The target is large ribosomal subunit protein uL23 from unclassified Mycoplasmatales, possibly a single domain of it.

Target sequence: MIIQKPILSEKSKLIHQNNNNVYSFYVLPSANKYQIKDALQKMFQVKIKKIRTSRQKPVLQKTKYLQKLPGKIYTKPSKKAFIELSSGQKLPNIFQE

Starting nanobody, numbered sequentially along the chain: QVQLVESGGSLVQPGGSLRLSCAASGRTSSIYFIGWFRQAPGKEREFVAAILWGGNITNYADSAKGRFTLSRDNTKNTVYLQMNSLKPDDTAVYYCAAQTNLYYPGVAEGYDYWGQGTQVTVSS

Predicted complex (target, then binder):
């Protein structure tokens, strides 16, 4: 599924507070901007004015204090989408908090 | 931990109207979409309409557009399906369903909580 879940981090809350029609989602890493835009517009029956994506590379996870492991643990690859809805459109609070 | 109770199903004549209700309880704050599905005897379950919980965004199947209206009572945690101009082909068990993990609203497999169903019969 192209749209995976909303991003509800403290950073995403600050972005939304400054631009109250901007929302963030985790999306399928292989999906392009046009696929993501189409999926969101169909899912929520909204018009997206702007879309930006950011791909996060796997990152080595930190271990607990003083623990040294013979192997490394990486985060999963992910992609974030940041959308700006056309004026007069909003999503319910579950998508921002 | 969402519970859904449908009501309002009955026998009506063709051209008649009927309002179905779906009362949600439990952890309703975790709901994304509430959807209506129907299943006629010998047929697969079919999407009817869905509403984004906490908002007014609605999605309708082509068979429902122009005849059915989905609405929500913010104070009662209840979703209503107003069905007008009913046809014999609308005869089915109507199910209310809730989605607590975001998925496409018209896909039954995206809904993890289901009501017991309410029978709607359109017949002379």
């Amino acid at each position: 599924m192209i749209i995976q879940k909303p991003i509800l981090s403290e950073k995403s809350k600050l972005i939304h507070q400054n631009n109250n029609n901007v929302y963030s989602f985790y999306v399928l890493p292989s999906a392009n901007k046009y696929q993501i835009k189409d999926a969101l517009q169909k899912m929520f029956q909204v018009k997206i004015k702007k879309i930006r994506t950011s791909r996060q590379k796997p990152v080595l996870q930190k271990t607990k204090y003083l623990q040294k492991l013979p192997g490394k643990i990486y985060t999963k690859p992910s992609k974030k989408a940041f959308i700006e809805l056309s004026s007069g459109q909003k999503l319910p609070n579950i998508f921002q908090e | 931990q969402v519970q859904l109770v449908e009501s309002g199903g009955s026998l009506v004549q063709p051209g008649g109207s009927l309002r179905l209700s779906c009362a949600a309880s439990g952890r309703t704050s975790s709901i994304y979409f509430i959807g209506w599905f129907r299943q006629a005897p010998g047929k697969e379950r079919e999407f009817v309409a869905a509403i984004l919980w906490g908002g007014n965004i609605t999605n309708y199947a082509d068979s429902a557009k122009g005849r059915f209206t989905l609405s929500r009572d913010n104070t009662k945690n209840t979703v209503y399906l107003q069905m007008n101009s009913l046809k014999p082909d609308d005869t089915a068990v109507y199910y209310c369903a809730a989605q607590t993990n975001l998925y496409y609203p018209g896909v039954a497999e995206g809904y993890d909580y289901w009501g017991q169903g309410t029978q709607v019969t359109v017949s002379s």

All complexes described here are computer models, and the binding outcomes are predicted from them rather than measured.

## Design 1

Does S30N + F33Q favour binding or disfavour it, compared with the starting nanobody, our first reference?

Prediction: It strongly disfavours it. In the reference, Ser30 of CDR1 only grazes target Ile94, while the binder's Phe33 rests against Met43 and Phe44 in a target helix. The variant has no reliable modelled pose. Putting a polar amide against that greasy surface is the likelier cause, although neither replacement is tested alone.

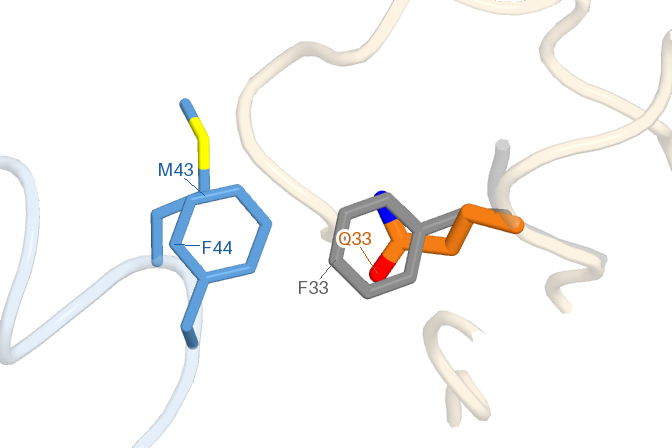
F33Q laid onto the reference pose near target Met43 and Phe44, with the old side chain gray, the new one orange and target residues blue. Only one of the repeated predictions is pictured each time, with dashes for its possible hydrogen bonds; some don't hold up in repeat predictions, and the text doesn't count them.

## Design 2

Does the nanobody bind better with I57L + Y103I?

Prediction: No, much worse. The binder's Ile57, in CDR2, lies against target Phe44 and Gln45, and its Tyr103, in CDR3, against target Met1. Both new side chains are hydrophobic, yet no convincing complex forms. Keeping a greasy character seems insufficient when the shapes change.

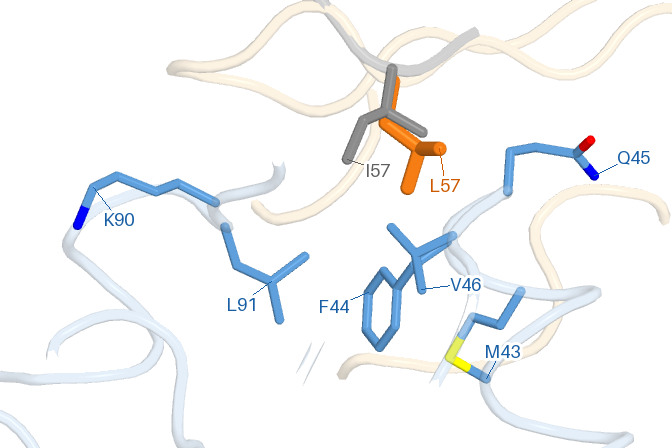
I57L laid onto the reference pose, near target Phe44, Gln45 and Val46.

## Design 3

Does Y103L + Y104I lose or gain affinity relative to the reference?

Prediction: It loses a great deal. Both CDR3 tyrosines touch target Met1, and the binder's Tyr104 also meets target Met43 and hydrogen-bonds to the target backbone at Ile2. With two smaller aliphatic side chains instead, the binder's placement becomes uncertain. The loss cannot be assigned to either position.

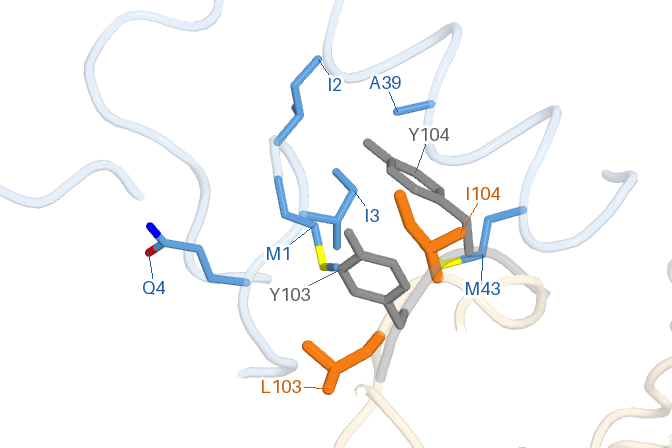
Y103L + Y104I beside target Met1, Ile2 and Met43.

## Design 4

What would you expect L52Y + Y104P to do to binding strength?

Prediction: Probably weaken it severely. The binder's Leu52, in CDR2, nestles among target Phe44, Pro92 and Phe95, where tyrosine may be too bulky. Proline at binder position 104 removes the ring that reached target Met1 and Met43 and restricts the loop's backbone. Either could explain why no dependable pose emerges.

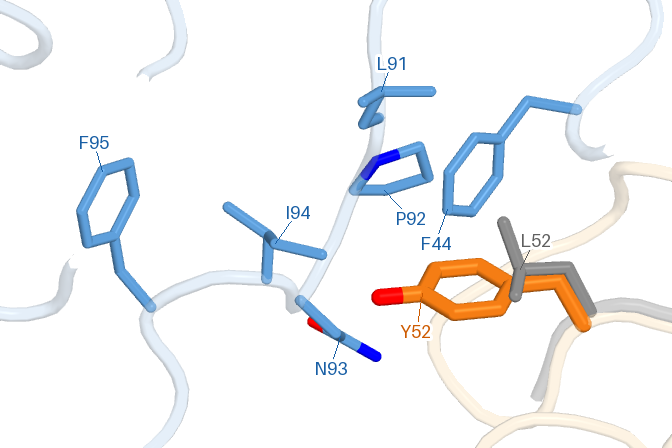
L52Y near target Phe44, Pro92 and Phe95.

## Design 5

Does Y32L + L102G strengthen or weaken the complex?

Prediction: It weakens it greatly. The binder's Tyr32, in CDR1, covers target Pro6, Ile94 and Phe95, and its Leu102, in CDR3, meets target Met43, Phe44 and Phe95. The model cannot place the variant with confidence. Shrinking one side chain and deleting the other plausibly strips too much cover from this hydrophobic patch.

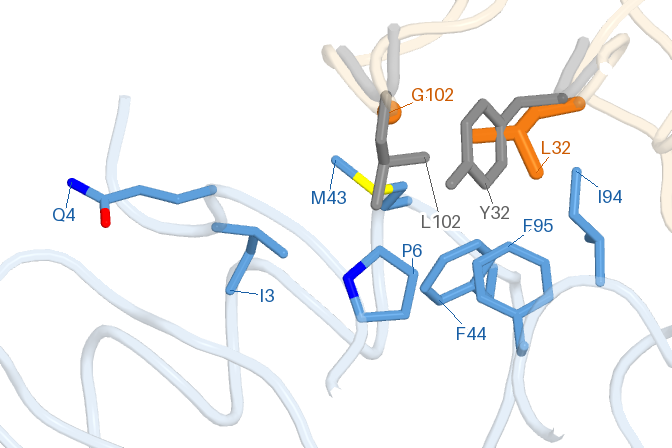
Y32L + L102G laid onto the reference pose, near target Pro6, Met43, Phe44, Ile94 and Phe95.

## Design 6

What is the binding verdict on N59G?

Prediction: Unfavourable, with far weaker binding. The binder's Asn59, in CDR2, hydrogen-bonds to Gln45 in a target loop. Glycine has no side chain to do so, and this single replacement leaves no trustworthy pose. The amide may be an important anchor, though added backbone flexibility could also contribute.

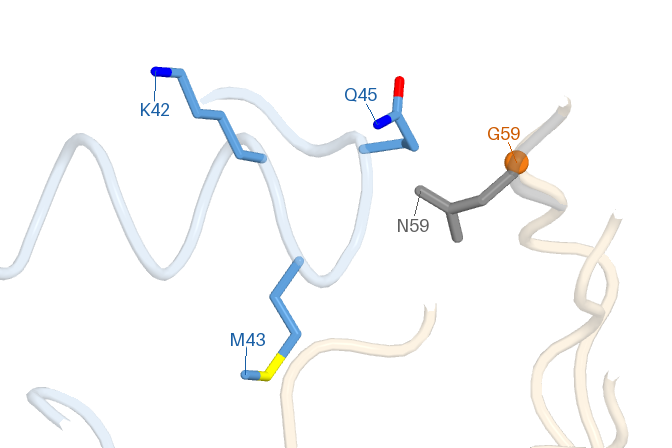
N59G laid onto the reference pose, near target Lys42, Met43 and Gln45.

## Design 7

Does I57N favour binding or disfavour it?

Prediction: It favours it. The binder's Ile57 simply leans on target Phe44 and Gln45, whereas asparagine hydrogen-bonds to the backbone of that phenylalanine. The inference is that this spot offers a polar backbone group that an amide can satisfy and a hydrocarbon cannot. This design becomes the reference.

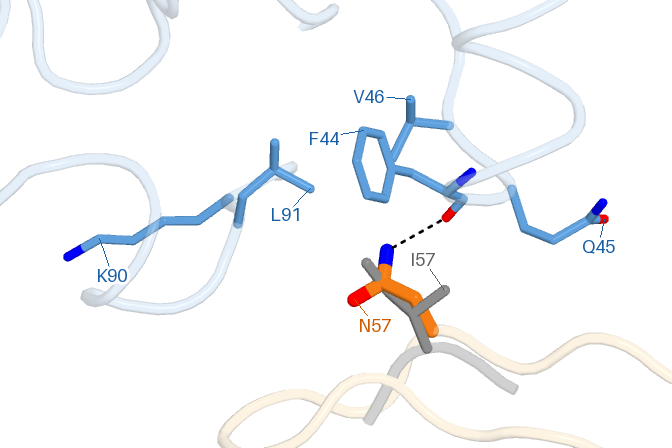
I57N beside target Phe44, Gln45 and Val46.

## Design 8

Does the nanobody bind better with Y104F?

Prediction: No, about the same. Phenylalanine keeps the tyrosine's contacts with target Met1 and Met43 but, lacking the hydroxyl, gives up the hydrogen bond to target Ile2. That bond apparently contributes little, perhaps because water can replace it. The reference keeps Tyr104.

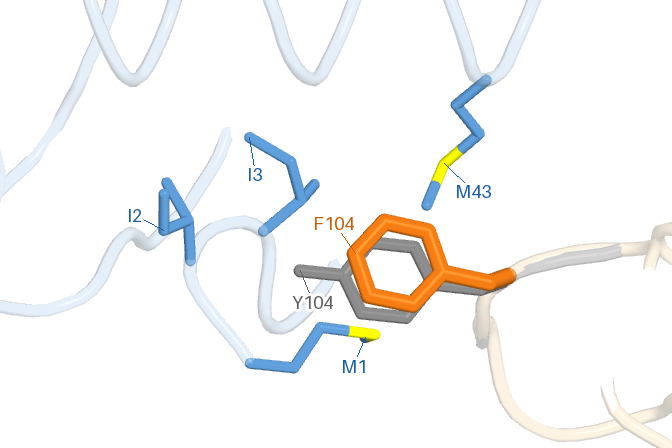
Y104F beside target Met1, Ile2 and Met43.

## Design 9

Does Y32H lose or gain affinity?

Prediction: It loses heavily. Histidine retains an aromatic ring, but a smaller, more polar one than the tyrosine lying across target Pro6, Ile94 and Phe95. No well-defined complex results, which suggests that this nonpolar surface needs a broader, greasier partner.

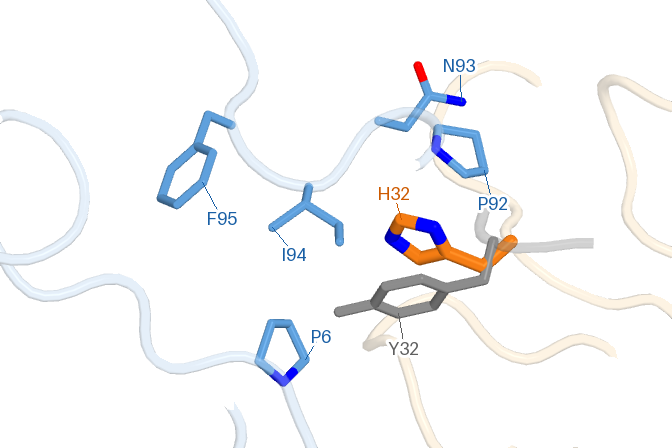
Y32H near target Pro6, Ile94 and Phe95.

## Design 10

What would you expect N57V to do to binding strength?

Prediction: Probably weaken it. Valine touches target Phe44 and Gln45, as isoleucine did, but cannot make asparagine's hydrogen bond to the target backbone. The binder's Phe33 also loses touch with target Phe44. This supports the idea that binder position 57 is better used for hydrogen bonding, and Asn57 stays.

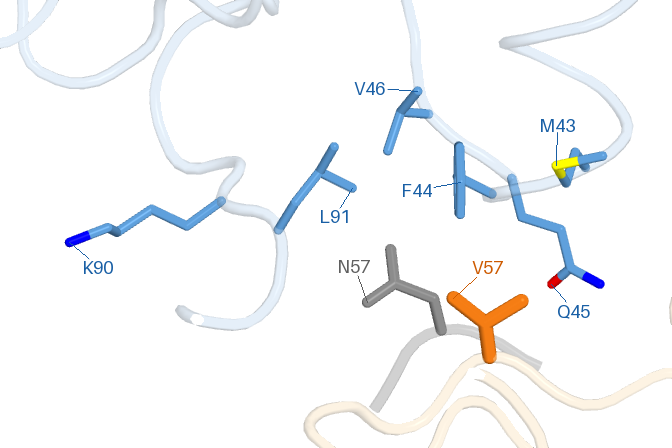
N57V beside target Phe44, Gln45 and Val46.

## Design 11

Does T58A + Y104E strengthen or weaken the complex?

Prediction: It strengthens it. At binder position 58, in CDR2, alanine brushes target Gln45 just as threonine did. The binder's Glu104 keeps contact with target Met1 but gives up tyrosine's contact with target Met43 and its bond to target Ile2. Meanwhile, the binder's Leu102 gains a contact with target Pro6.

CDR3 may settle more snugly, but the contacts do not clearly explain the gain or show which replacement causes it. Both enter the reference.

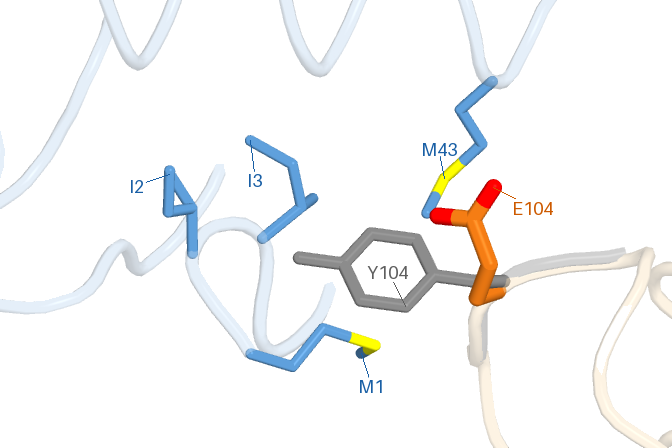
Y104E beside target Met1, Ile2 and Met43.

## Design 12

What is the binding verdict on G55M + N56D?

Prediction: Favourable, with stronger binding. The binder's Gly55, in CDR2, hardly reaches target Pro92. Methionine extends onto both Pro92 and Lys90 in that target loop, and its flexible, nonpolar chain should suit a proline ring and the hydrocarbon stem of a lysine.

Binder position 56 makes no lasting contact as either asparagine or aspartate. Methionine is thus the likelier contributor, though it is not tested alone. Both replacements are carried forward.

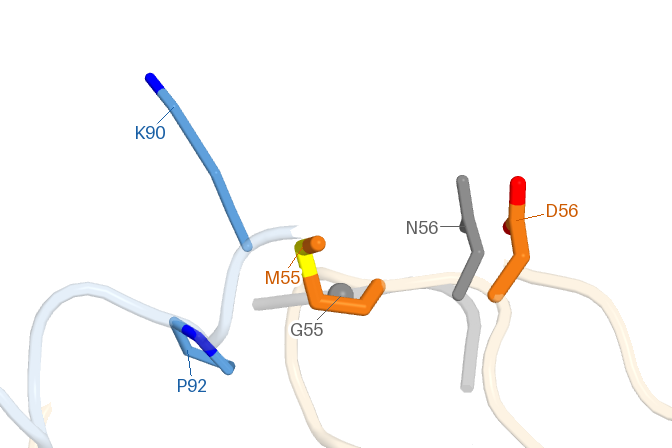
G55M + N56D near target Lys90 and Pro92.

## Design 13

Does L52I + Y103S favour binding or disfavour it?

Prediction: It strongly disfavours it. Isoleucine at binder position 52 still meets target Phe44 and Pro92 but, branching nearer the backbone than leucine, misses target Phe95. The binder's Ser103 only skims target Met1 and Met43, where tyrosine sat against Met1. A new contact between binder Asn57 and target Gln45 does not compensate, and either replacement could be responsible.

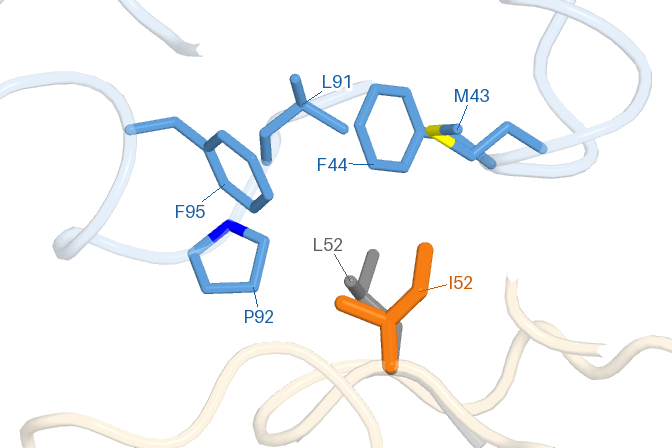
L52I among target Phe44, Pro92 and Phe95.

## Design 14

Does the nanobody bind better with L52F + E104P?

Prediction: No, far worse. The model finds no secure placement. Phenylalanine may crowd the space that leucine fills among target Phe44, Pro92 and Phe95, while proline may distort CDR3 where glutamate touches target Met1. As in Design 4, a ring at binder position 52 accompanies proline at 104, so their effects remain entangled.

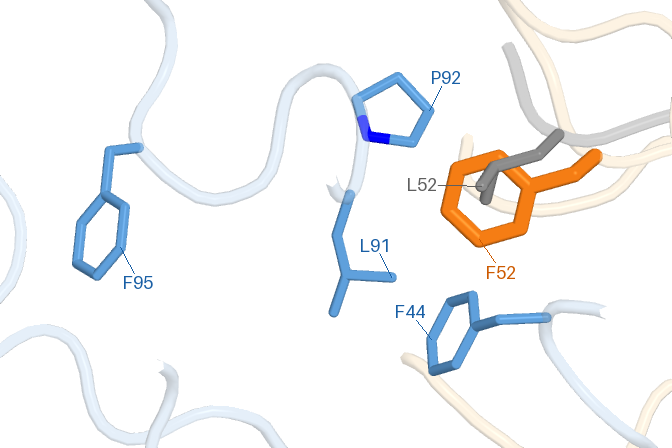
L52F near target Phe44, Pro92 and Phe95.

## Design 15

Does Y32I lose or gain affinity?

Prediction: It loses affinity. Isoleucine retains tyrosine's contacts with target Ile94 and Phe95 but falls short of target Pro6. Elsewhere, binder Met55 slips off target Pro92, while binder Asn59 moves snugly against target Gln45. Together with the histidine result, this suggests that binder position 32 needs reach as well as hydrophobicity.

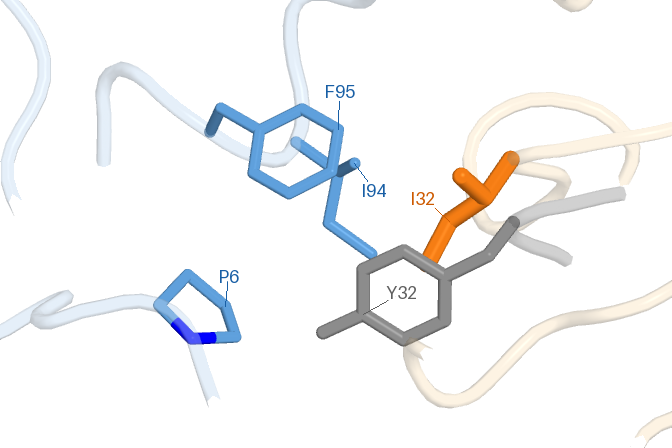
Y32I near target Pro6, Ile94 and Phe95.

## Design 16

What would you expect Y103R to do to binding strength?

Prediction: Probably nothing. Arginine trades tyrosine's firm contact with target Met1 for glancing ones with target Met1 and Met43, and binder Asn59 again draws close to target Gln45. The ring therefore seems dispensable, at least when a long side chain replaces it. This also points to L52I as a suspect in Design 13, although serine is much shorter than arginine. The reference keeps Tyr103.

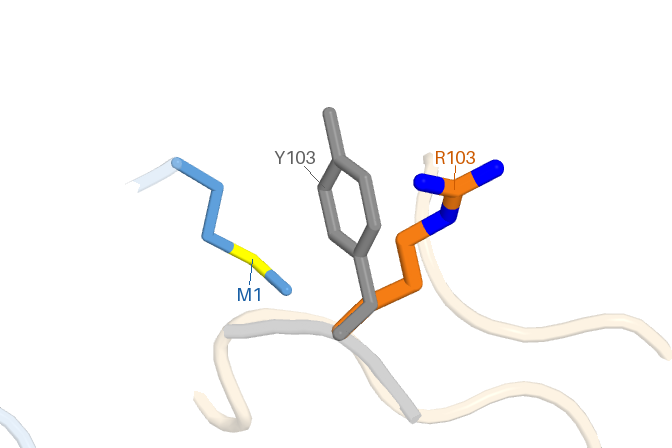
Y103R beside target Met1.

## Design 17

Does S29P + N59M strengthen or weaken the complex?

Prediction: It weakens it sharply. Binder position 29, in CDR1, grazes target Ile94 as either serine or proline. In the current reference, the binder's Asn59 hydrogen-bonds to target Gln45 and the backbone of target Met43; methionine merely rests against that glutamine. The binder also loses Asn57's bond to target Phe44, Met55's contact with target Lys90 and Leu102's contact with target Phe25.

Given the result for N59G, the missing amide is the likely cause, though the proline may add to it.

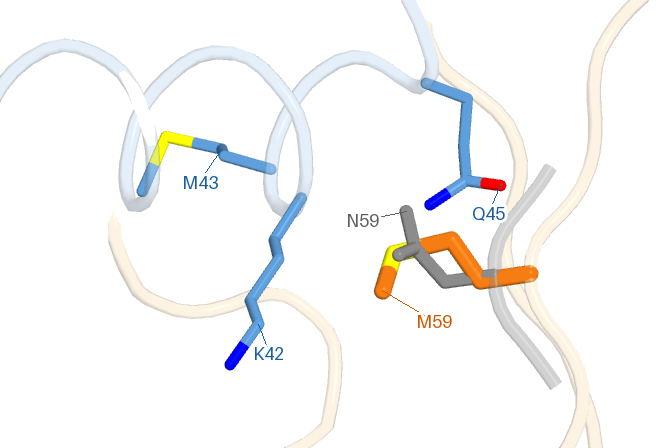
N59M beside target Lys42, Met43 and Gln45.

## Design 18

What is the binding verdict on L52F + Y103L?

Prediction: Unfavourable, with much weaker binding. No credible pose is found. Phenylalanine again replaces the leucine fitted among target Phe44, Pro92 and Phe95, this time without an accompanying proline, which makes crowding more plausible. However, leucine in place of the tyrosine against target Met1 also appears in the unsuccessful Design 3, so the cause stays uncertain.

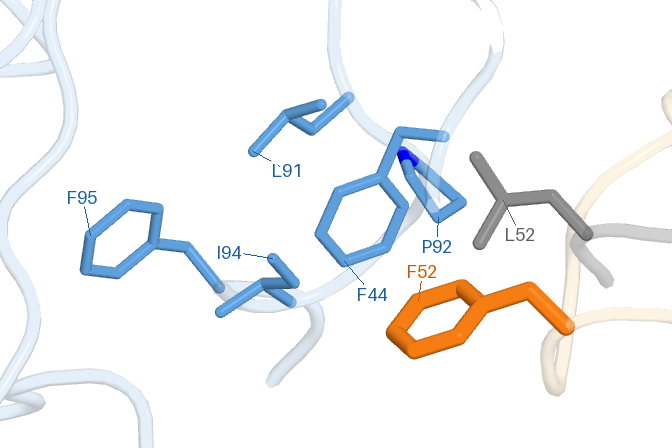
L52F near target Phe44, Pro92 and Phe95.

## What the target asks of a binder

The best design overall is Design 12, carrying G55M + N56D + I57N + T58A + Y104E. Its modelled interface is confident, and it is predicted to bind far better than the starting nanobody.

Final sequence: QVQLVESGGSLVQPGGSLRLSCAASGRTSSIYFIGWFRQAPGKEREFVAAILWGMDNANYADSAKGRFTLSRDNTKNTVYLQMNSLKPDDTAVYYCAAQTNLYEPGVAEGYDYWGQGTQVTVSS

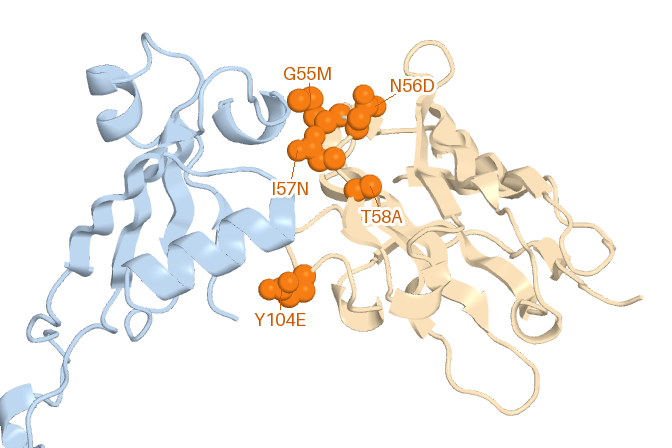
The whole final complex, with the target pale blue, the binder pale orange and side chains that differ from the start as orange spheres.

The predictions favour broad nonpolar cover over target Pro6, Met43, Phe44, Pro92, Ile94 and Phe95. The binder supplies it through a large ring at Tyr32, another at Phe33, and Leu52 and Leu102, the latter also reaching target Phe25. Tyr32 has direct support from single replacements, while the other three are changed only in pairs. Binder Met55 appears to extend this cover usefully toward target Lys90.

Beside that patch, the predictions favour short amides at binder positions 57 and 59. In the final model, Asn57 hydrogen-bonds to the target backbone at Phe44 and Gln45, and Asn59 to target Gln45 and the backbone of Met43.

The edge near target Met1 looks more forgiving. Binder position 103 accepts tyrosine or arginine, and 104 accepts tyrosine, phenylalanine or, alongside T58A, glutamate.

The predictions argue against smaller side chains at binder position 32, hydrocarbons at 57 and losing the amide at 59. On the less certain evidence of paired replacements, they also discourage a polar residue at 33, rings or isoleucine at 52, glycine at 102, shorter side chains at 103, and proline or isoleucine at 104.